Side-chain replacements in a helical minibinder against a DUF177 domain-containing protein

The starting design was a 67-residue, three-helix minibinder modelled against a DUF177 domain-containing protein from an Armatimonadota bacterium. All structures were predicted, and each effect on binding was judged from the computed interface, without any measurement.

Target sequence: MSLAMRRPKLFDLNDALQHPGRKVYLEVSTSLEEEDDLDLVRPIVGELSAVSTGSMLLVEGLCHVTMVLECARCNDPVEVEFDFEIREEFPVEGVAAGYGSGGMAHVVPGEDAVMFRGNSLIWEELIRQDLWGQIPYSVLCREDCPGVEWDHGIPVGRPEFQVLSQLLDDAEDDRPE

Starting binder sequence: SLKLFEKFKEIAIKFIKKIVKDPEKAEQIIEMFEKRIKYIRYMERYMKSPKELKEAIIDLLKIILPQ

Structure prediction before any mutation:
Amino acid sequence: MSLAMRRPKLFDLNDALQHPGRKVYLEVSTSLEEEDDLDLVRPIVGELSAVSTGSMLLVEGLCHVTMVLECARCNDPVEVEFDFEIREEFPVEGVAAGYGSGGMAHVVPGEDAVMFRGNSLIWEELIRQDLWGQIPYSVLCREDCPGVEWDHGIPVGRPEFQVLSQLLDDAEDDRPE
Amino acid sequence: SLKLFEKFKEIAIKFIKKIVKDPEKAEQIIEMFEKRIKYIRYMERYMKSPKELKEAIIDLLKIILPQ
Repeated sequence: MSLAMRRPKLFDLNDALQHPGRKVYLEVSTSLEEEDDLDLVRPIVGELSAVSTGSMLLVEGLCHVTMVLECARCNDPVEVEFDFEIREEFPVEGVAAGYGSGGMAHVVPGEDAVMFRGNSLIWEELIRQDLWGQIPYSVLCREDCPGVEWDHGIPVGRPEFQVLSQLLDDAEDDRPE
Repeated sequence: SLKLFEKFKEIAIKFIKKIVKDPEKAEQIIEMFEKRIKYIRYMERYMKSPKELKEAIIDLLKIILPQ
């Protein structure tokens, strides 16, 4: 990191983009080396595929991750293992080369431009994005974990959570009047 | 949105401080909450409404806070 940035690993999508209906594949294995907040036990493995309709690029995948999370009640480390799916769609503009135009079809990534170099996908960034959105927020070391000991003050039950729910509802109304 | 998420996070932290009388325990629970709410932040991209964000935050707090 300190002296040079790593070159991104690319999934070249041009063949799929220029030939609508043609599916391309990539087998992936990655430790997401630049991700400080993920404690991976072993590389994420899986497969990506992409196909274009001529106006839309569909990227799909199934990946497997093993990572250490912390118990939501006691913070003890918990090793979890799960599959996560990738299903992302990107607009395509231009005329595909398969229609005799010389390879003009291209991805229009919009806010996802960070993940593309031309018609190639920086696939580790897609995996990072989709993994983060599928990490469970409330793993437990065991189903009946007693959690952190706290004072004997006010019991927390349905009335307190109803008040919280109302406060959150009220905050959703962001009109300055 | 990010602004709504931060508002909900702030409200949740105040709720913890109100419910948990021991300040040392309240800080511990807030740290546990903050470690996990980041996952909810990234889930937000896939949520259909602010209702789902609210439900996830309440669900997380129900799991973290002892009975």

Binder helices 1 and 3 met a helical stretch of the target, with binder Phe8, Ile11, Phe15 and Ile58 covering target Leu164, Leu167 and Leu168 between them. Helix 2 ran from target Trp150, past Glu70 to Asn75, to the helix bearing Trp132. Side chains from helices 2 and 3 gathered around target Tyr137. Each variant was compared with the parent sequence, meaning the highest-scoring design at that point.

1. Arg36Phe, in binder helix 2, was expected to reduce affinity sharply. The arginine had hydrogen-bonded to target Asn75 and to the backbone of Glu70 and Cys71. Phenylalanine still lay against target Glu70, Cys71, Ala72 and Tyr137, but its ring had no donor to offer. The site probably needed those hydrogen bonds more than it needed bulk.

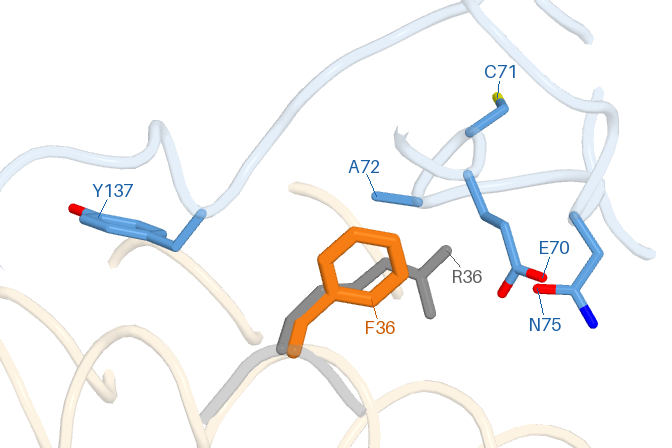
Arg36Phe beside target Glu70, Cys71, Ala72, Asn75 and Tyr137, with the old side chain gray, the new one orange and target residues blue. The close-ups each come from a single predicted structure, whose polar contacts are dashed; the text follows the consensus of the predictions, so the two can differ.

2. Tyr39Leu, in helix 2, left predicted binding about the same. The tyrosine had rested against target Leu69, Trp132, Ile135 and Tyr137, and leucine reached all but Leu69. A medium-sized aliphatic side chain apparently covered this hydrophobic patch adequately, without a ring or hydroxyl. The starting design remained the parent sequence.

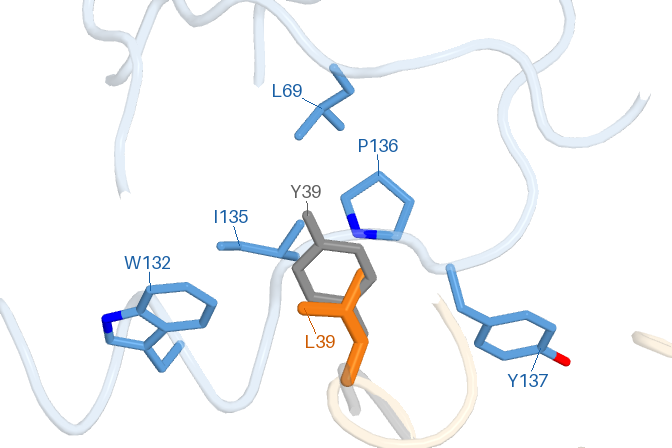
Tyr39Leu among target Leu69, Trp132, Ile135 and Tyr137.

3. With Met32Leu, also in helix 2, predicted affinity rose. Both side chains leaned on target Arg73, while binder Leu65 shifted from target Phe161 to Val156. Leucine is less flexible than methionine and may have settled more readily against the aliphatic part of the arginine, although the contacts alone did not explain the gain. This variant became the parent sequence.

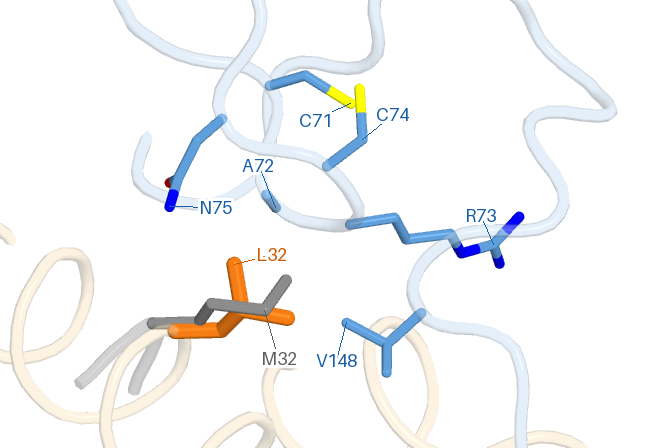
Met32Leu near target Arg73, Cys74 and Val148.

4. Tyr39Trp was predicted to be severely damaging. Tryptophan kept the tyrosine's contacts with target Trp132, Ile135 and Tyr137 and also reached Leu69, which the tyrosine no longer touched in this parent. However, binder Lys35 and Arg45 lost their salt bridges to target Glu70 and Glu88, and binder Tyr46 lost its hydrogen bond to target Asp130. Since leucine had been tolerated, the likely problem was an oversized ring disturbing the seating of helix 2.

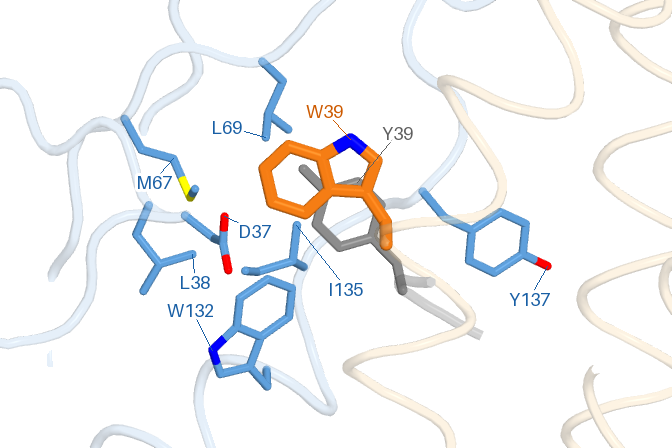
Tyr39Trp among target Leu69, Trp132, Ile135 and Tyr137.

5. Lys62Glu, in helix 3, was predicted to be tolerated, with no clear change in affinity. Glutamate preserved the lysine's contact with target Phe161 and added a salt bridge to target Arg158. Exposed ion pairs often contribute little because water competes for both partners, which may explain why the charge reversal brought no advantage. Lys62 was retained.

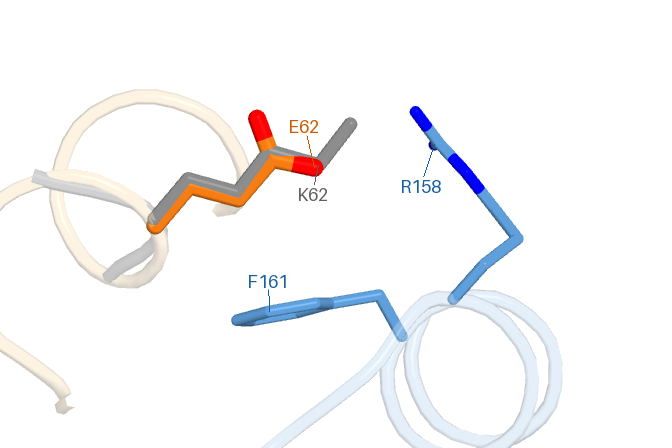
Lys62Glu beside target Arg158 and Phe161.

6. Predicted binding was much weaker with Tyr39Ser. Serine only grazed target Trp132 and Ile135 and no longer reached Tyr137. Nearby, binder Lys35 and Arg36 both lost their hold on target Glu70. The small polar side chain presumably left the patch unfilled. Together, the three replacements suggested that this position needed hydrophobic bulk within limits: leucine or tyrosine fitted, serine was too small and tryptophan too large.

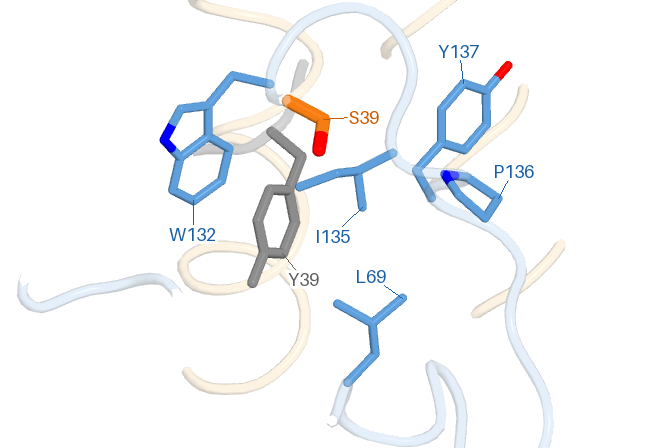
Tyr39Ser facing target Trp132, Ile135 and Tyr137.

7. Ile58Gln, in helix 3, was far inferior by the score. The isoleucine had nestled against target Leu164, Ser165 and Leu168. Glutamine stayed beside Ser165 and hydrogen-bonded to the backbone of target Phe161, but lost both leucines. One new hydrogen bond seemed a poor exchange for that nonpolar contact.

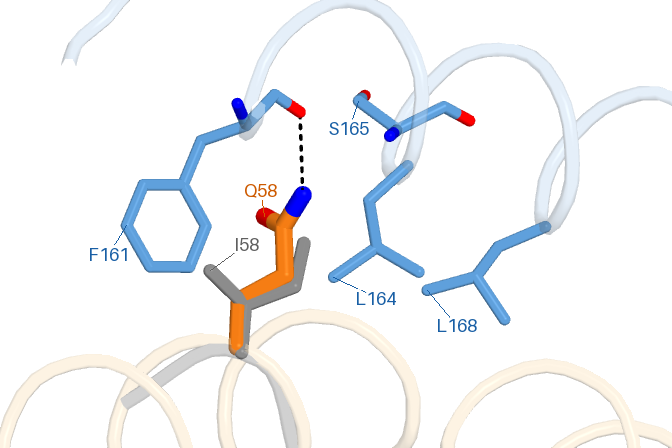
Ile58Gln against target Phe161, Leu164, Ser165 and Leu168.

8. Ile58Asn also produced a large fall in predicted affinity. The shorter amide gave up the contacts with target Leu164, Ser165 and Leu168 and found no lasting partner. Binder Arg36, on another helix, also lost its hydrogen bond to the backbone of target Cys71. Both amides had fared badly, which pointed to a need for a hydrophobic side chain facing the two target leucines.

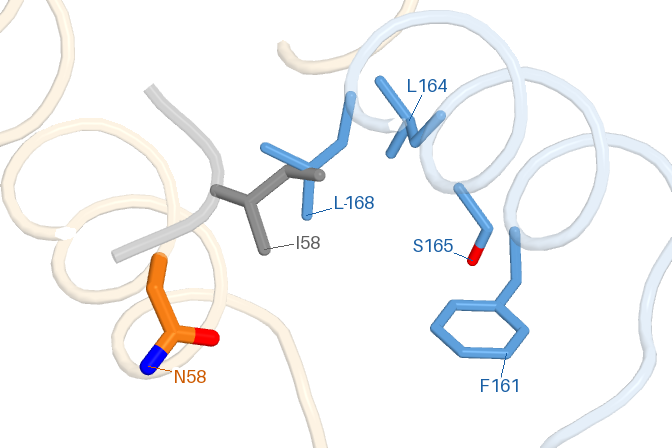
Ile58Asn near target Phe161, Leu164, Ser165 and Leu168.

9. Arg45Gln, in helix 2, was expected to reduce affinity. The arginine had formed a salt bridge with target Glu88 and lain against target Gln129, whereas the shorter, neutral glutamine held neither. The salt bridge between binder Lys35 and target Glu70 disappeared as well. Reach and positive charge probably both helped here, though this replacement could not separate them.

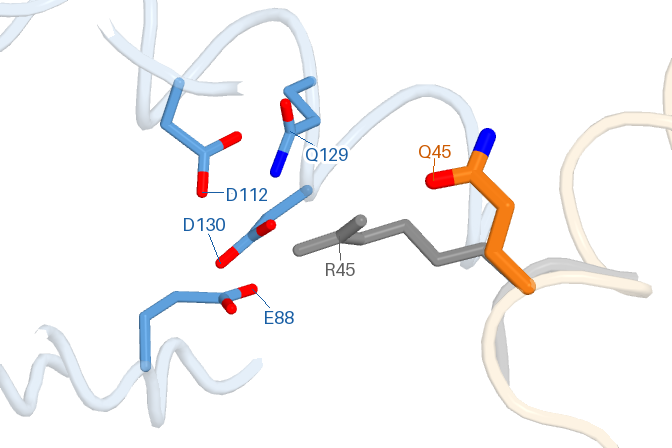
Arg45Gln near target Glu88, Gln129 and Asp130.

10. Phe8Met, in helix 1, made little difference to predicted binding. The phenylalanine had touched target Leu168 and Ala171. Methionine kept Leu168, and binder Leu4 picked up Ala171, so the same nonpolar surface appeared to stay covered without the ring. The parent sequence kept Phe8.

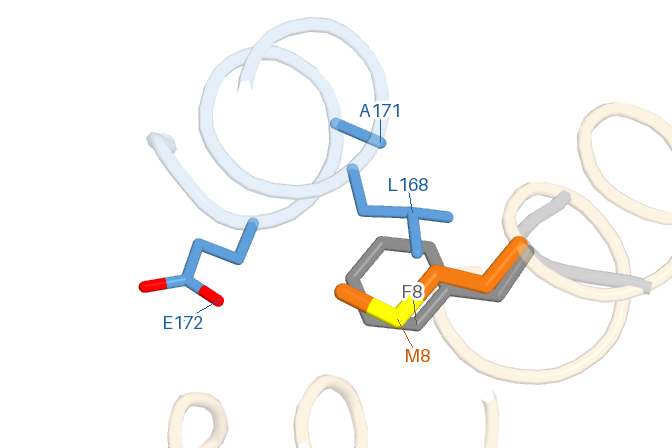
Phe8Met beside target Leu168, Ala171 and Glu172.

11. Predicted binding was weaker with Asp59Trp, in helix 3. The aspartate had touched target Tyr137 and hydrogen-bonded to it. Tryptophan stayed against that residue but made its hydrogen bond to target Ser138, and binder Leu65 slipped off target Val156. The indole may have been too bulky for the crowded surroundings of Tyr137, though the contacts gave no clear cause.

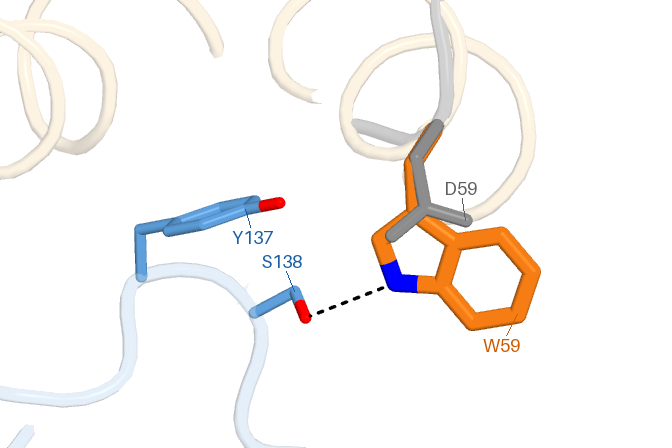
Asp59Trp beside target Tyr137 and Ser138.

12. Ile63Val, in helix 3, was essentially neutral by the score. Valine kept both the contact with target Ser138 and the hydrogen bond to target Arg73. That bond came from the binder backbone, which probably explained why losing one side-chain carbon mattered so little. The replacement was not carried forward.

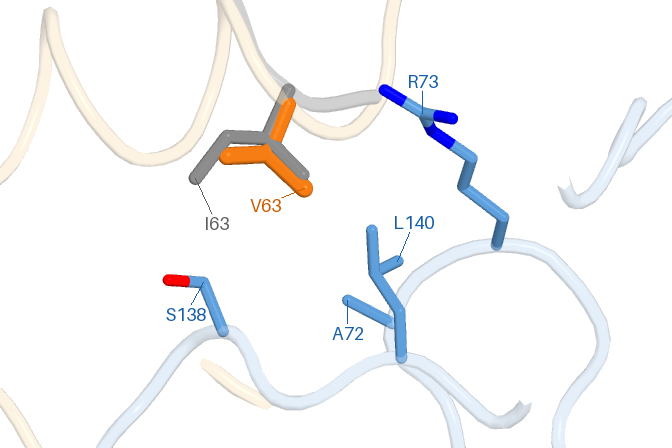
Ile63Val near target Ala72, Arg73, Ser138 and Leu140.

13. Predicted affinity fell steeply with Ile40Phe, in helix 2. Phenylalanine touched target Tyr137 as isoleucine had, but its neighbours rearranged. Binder Tyr39 lost target Ile135 and Tyr137 and met Asp37 instead, while binder Met43 moved from target Tyr137 to Trp132. The larger ring seemed to have crowded the cluster around Tyr137, and a new salt bridge from binder Lys48 to target Glu111 did not compensate.

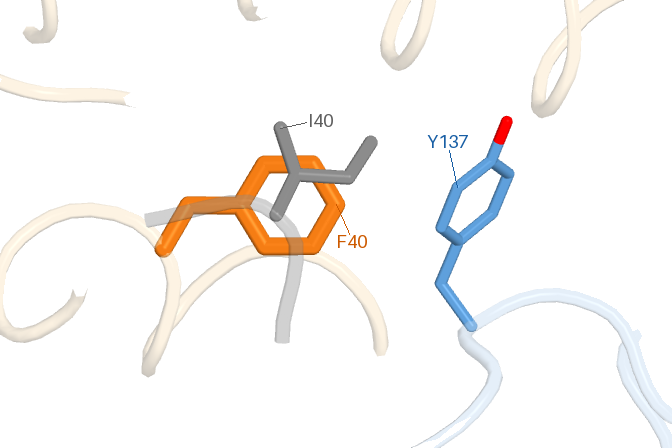
Ile40Phe against target Tyr137.

14. Ile11Val, in helix 1, was predicted to be advantageous. Valine kept the contacts with target Leu167 and Leu168. Elsewhere, binder Lys54 traded a hydrogen bond to target Ser165 for a salt bridge to Glu172, and binder Ile19 lost touch with target Glu160. The smaller side chain may have let the helices settle more comfortably, but the contacts did not establish this, and the same Lys54 exchange had accompanied the much poorer Ile58Gln. The variant, which also carried Leu32, became the parent sequence.

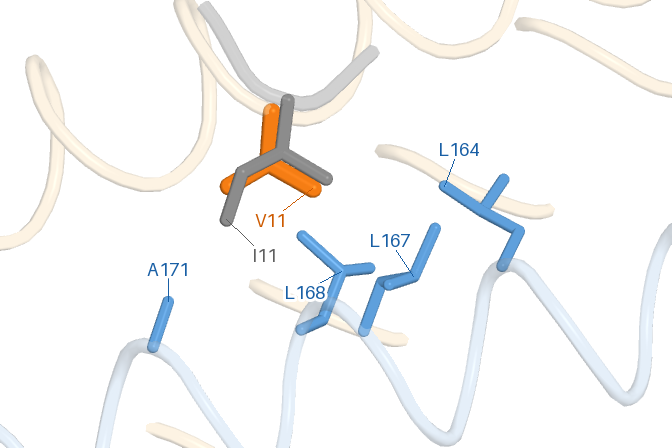
Ile11Val facing target Leu164, Leu167, Leu168 and Ala171.

15. Glu34Leu, in helix 2, left predicted affinity practically unchanged. Neither side chain made a persistent contact with the target, so the position probably lay outside the interface. Glu34 was retained.

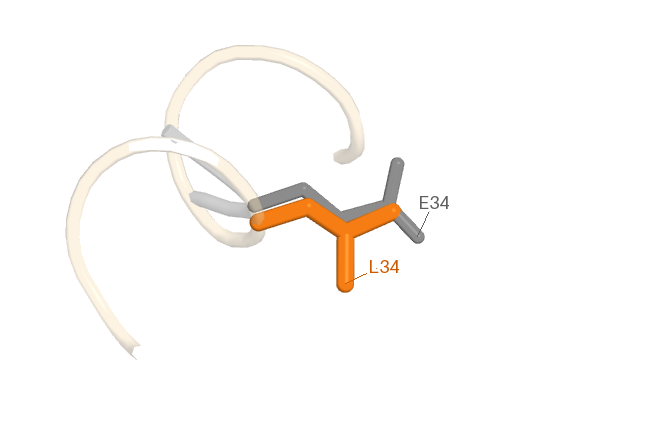
Glu34Leu, with no target residue close enough to be drawn.

The best design overall carried two replacements, Met32Leu and Ile11Val. Its predicted binding was much stronger than that of the starting design, and its interface was modelled with confidence.

Final binder sequence: SLKLFEKFKEVAIKFIKKIVKDPEKAEQIIELFEKRIKYIRYMERYMKSPKELKEAIIDLLKIILPQ

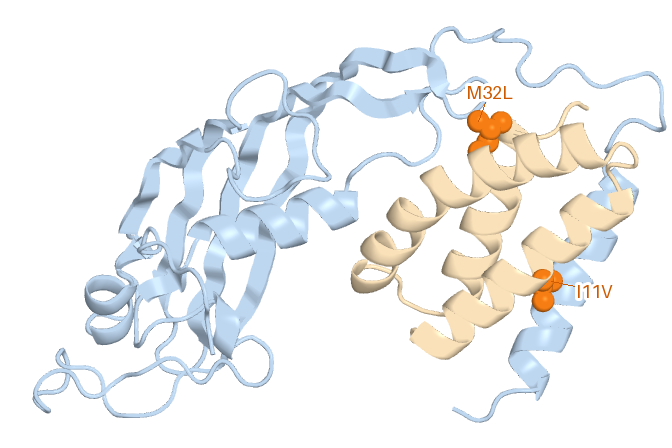
The final complex, with the target pale blue, the binder pale orange and the side chains of binder Val11 and Leu32 as orange spheres.

Against this target, the predictions favored two closely fitted hydrophobic regions supported by polar contacts. At target Trp132, Ile135 and Tyr137, they favored tyrosine or leucine at binder position 39 and isoleucine over phenylalanine at 40. At target Leu164, Leu167 and Leu168, they favored isoleucine at binder position 58 and valine at 11, with phenylalanine or methionine at 8. Leucine was preferred to methionine at binder position 32, against target Arg73. The polar positions to preserve were binder Arg36, donating hydrogen bonds to target Glu70, Cys71 and Asn75, and binder Arg45, paired with target Glu88. Binder positions 34, 62 and 63 accepted the replacements tried.

The changes predicted to weaken binding, and so best avoided, were larger rings around target Tyr137 (tryptophan at binder position 39 or 59, phenylalanine at 40), polar side chains in place of hydrophobic ones (serine at 39, either amide at 58), and phenylalanine or glutamine in place of Arg36 or Arg45, respectively.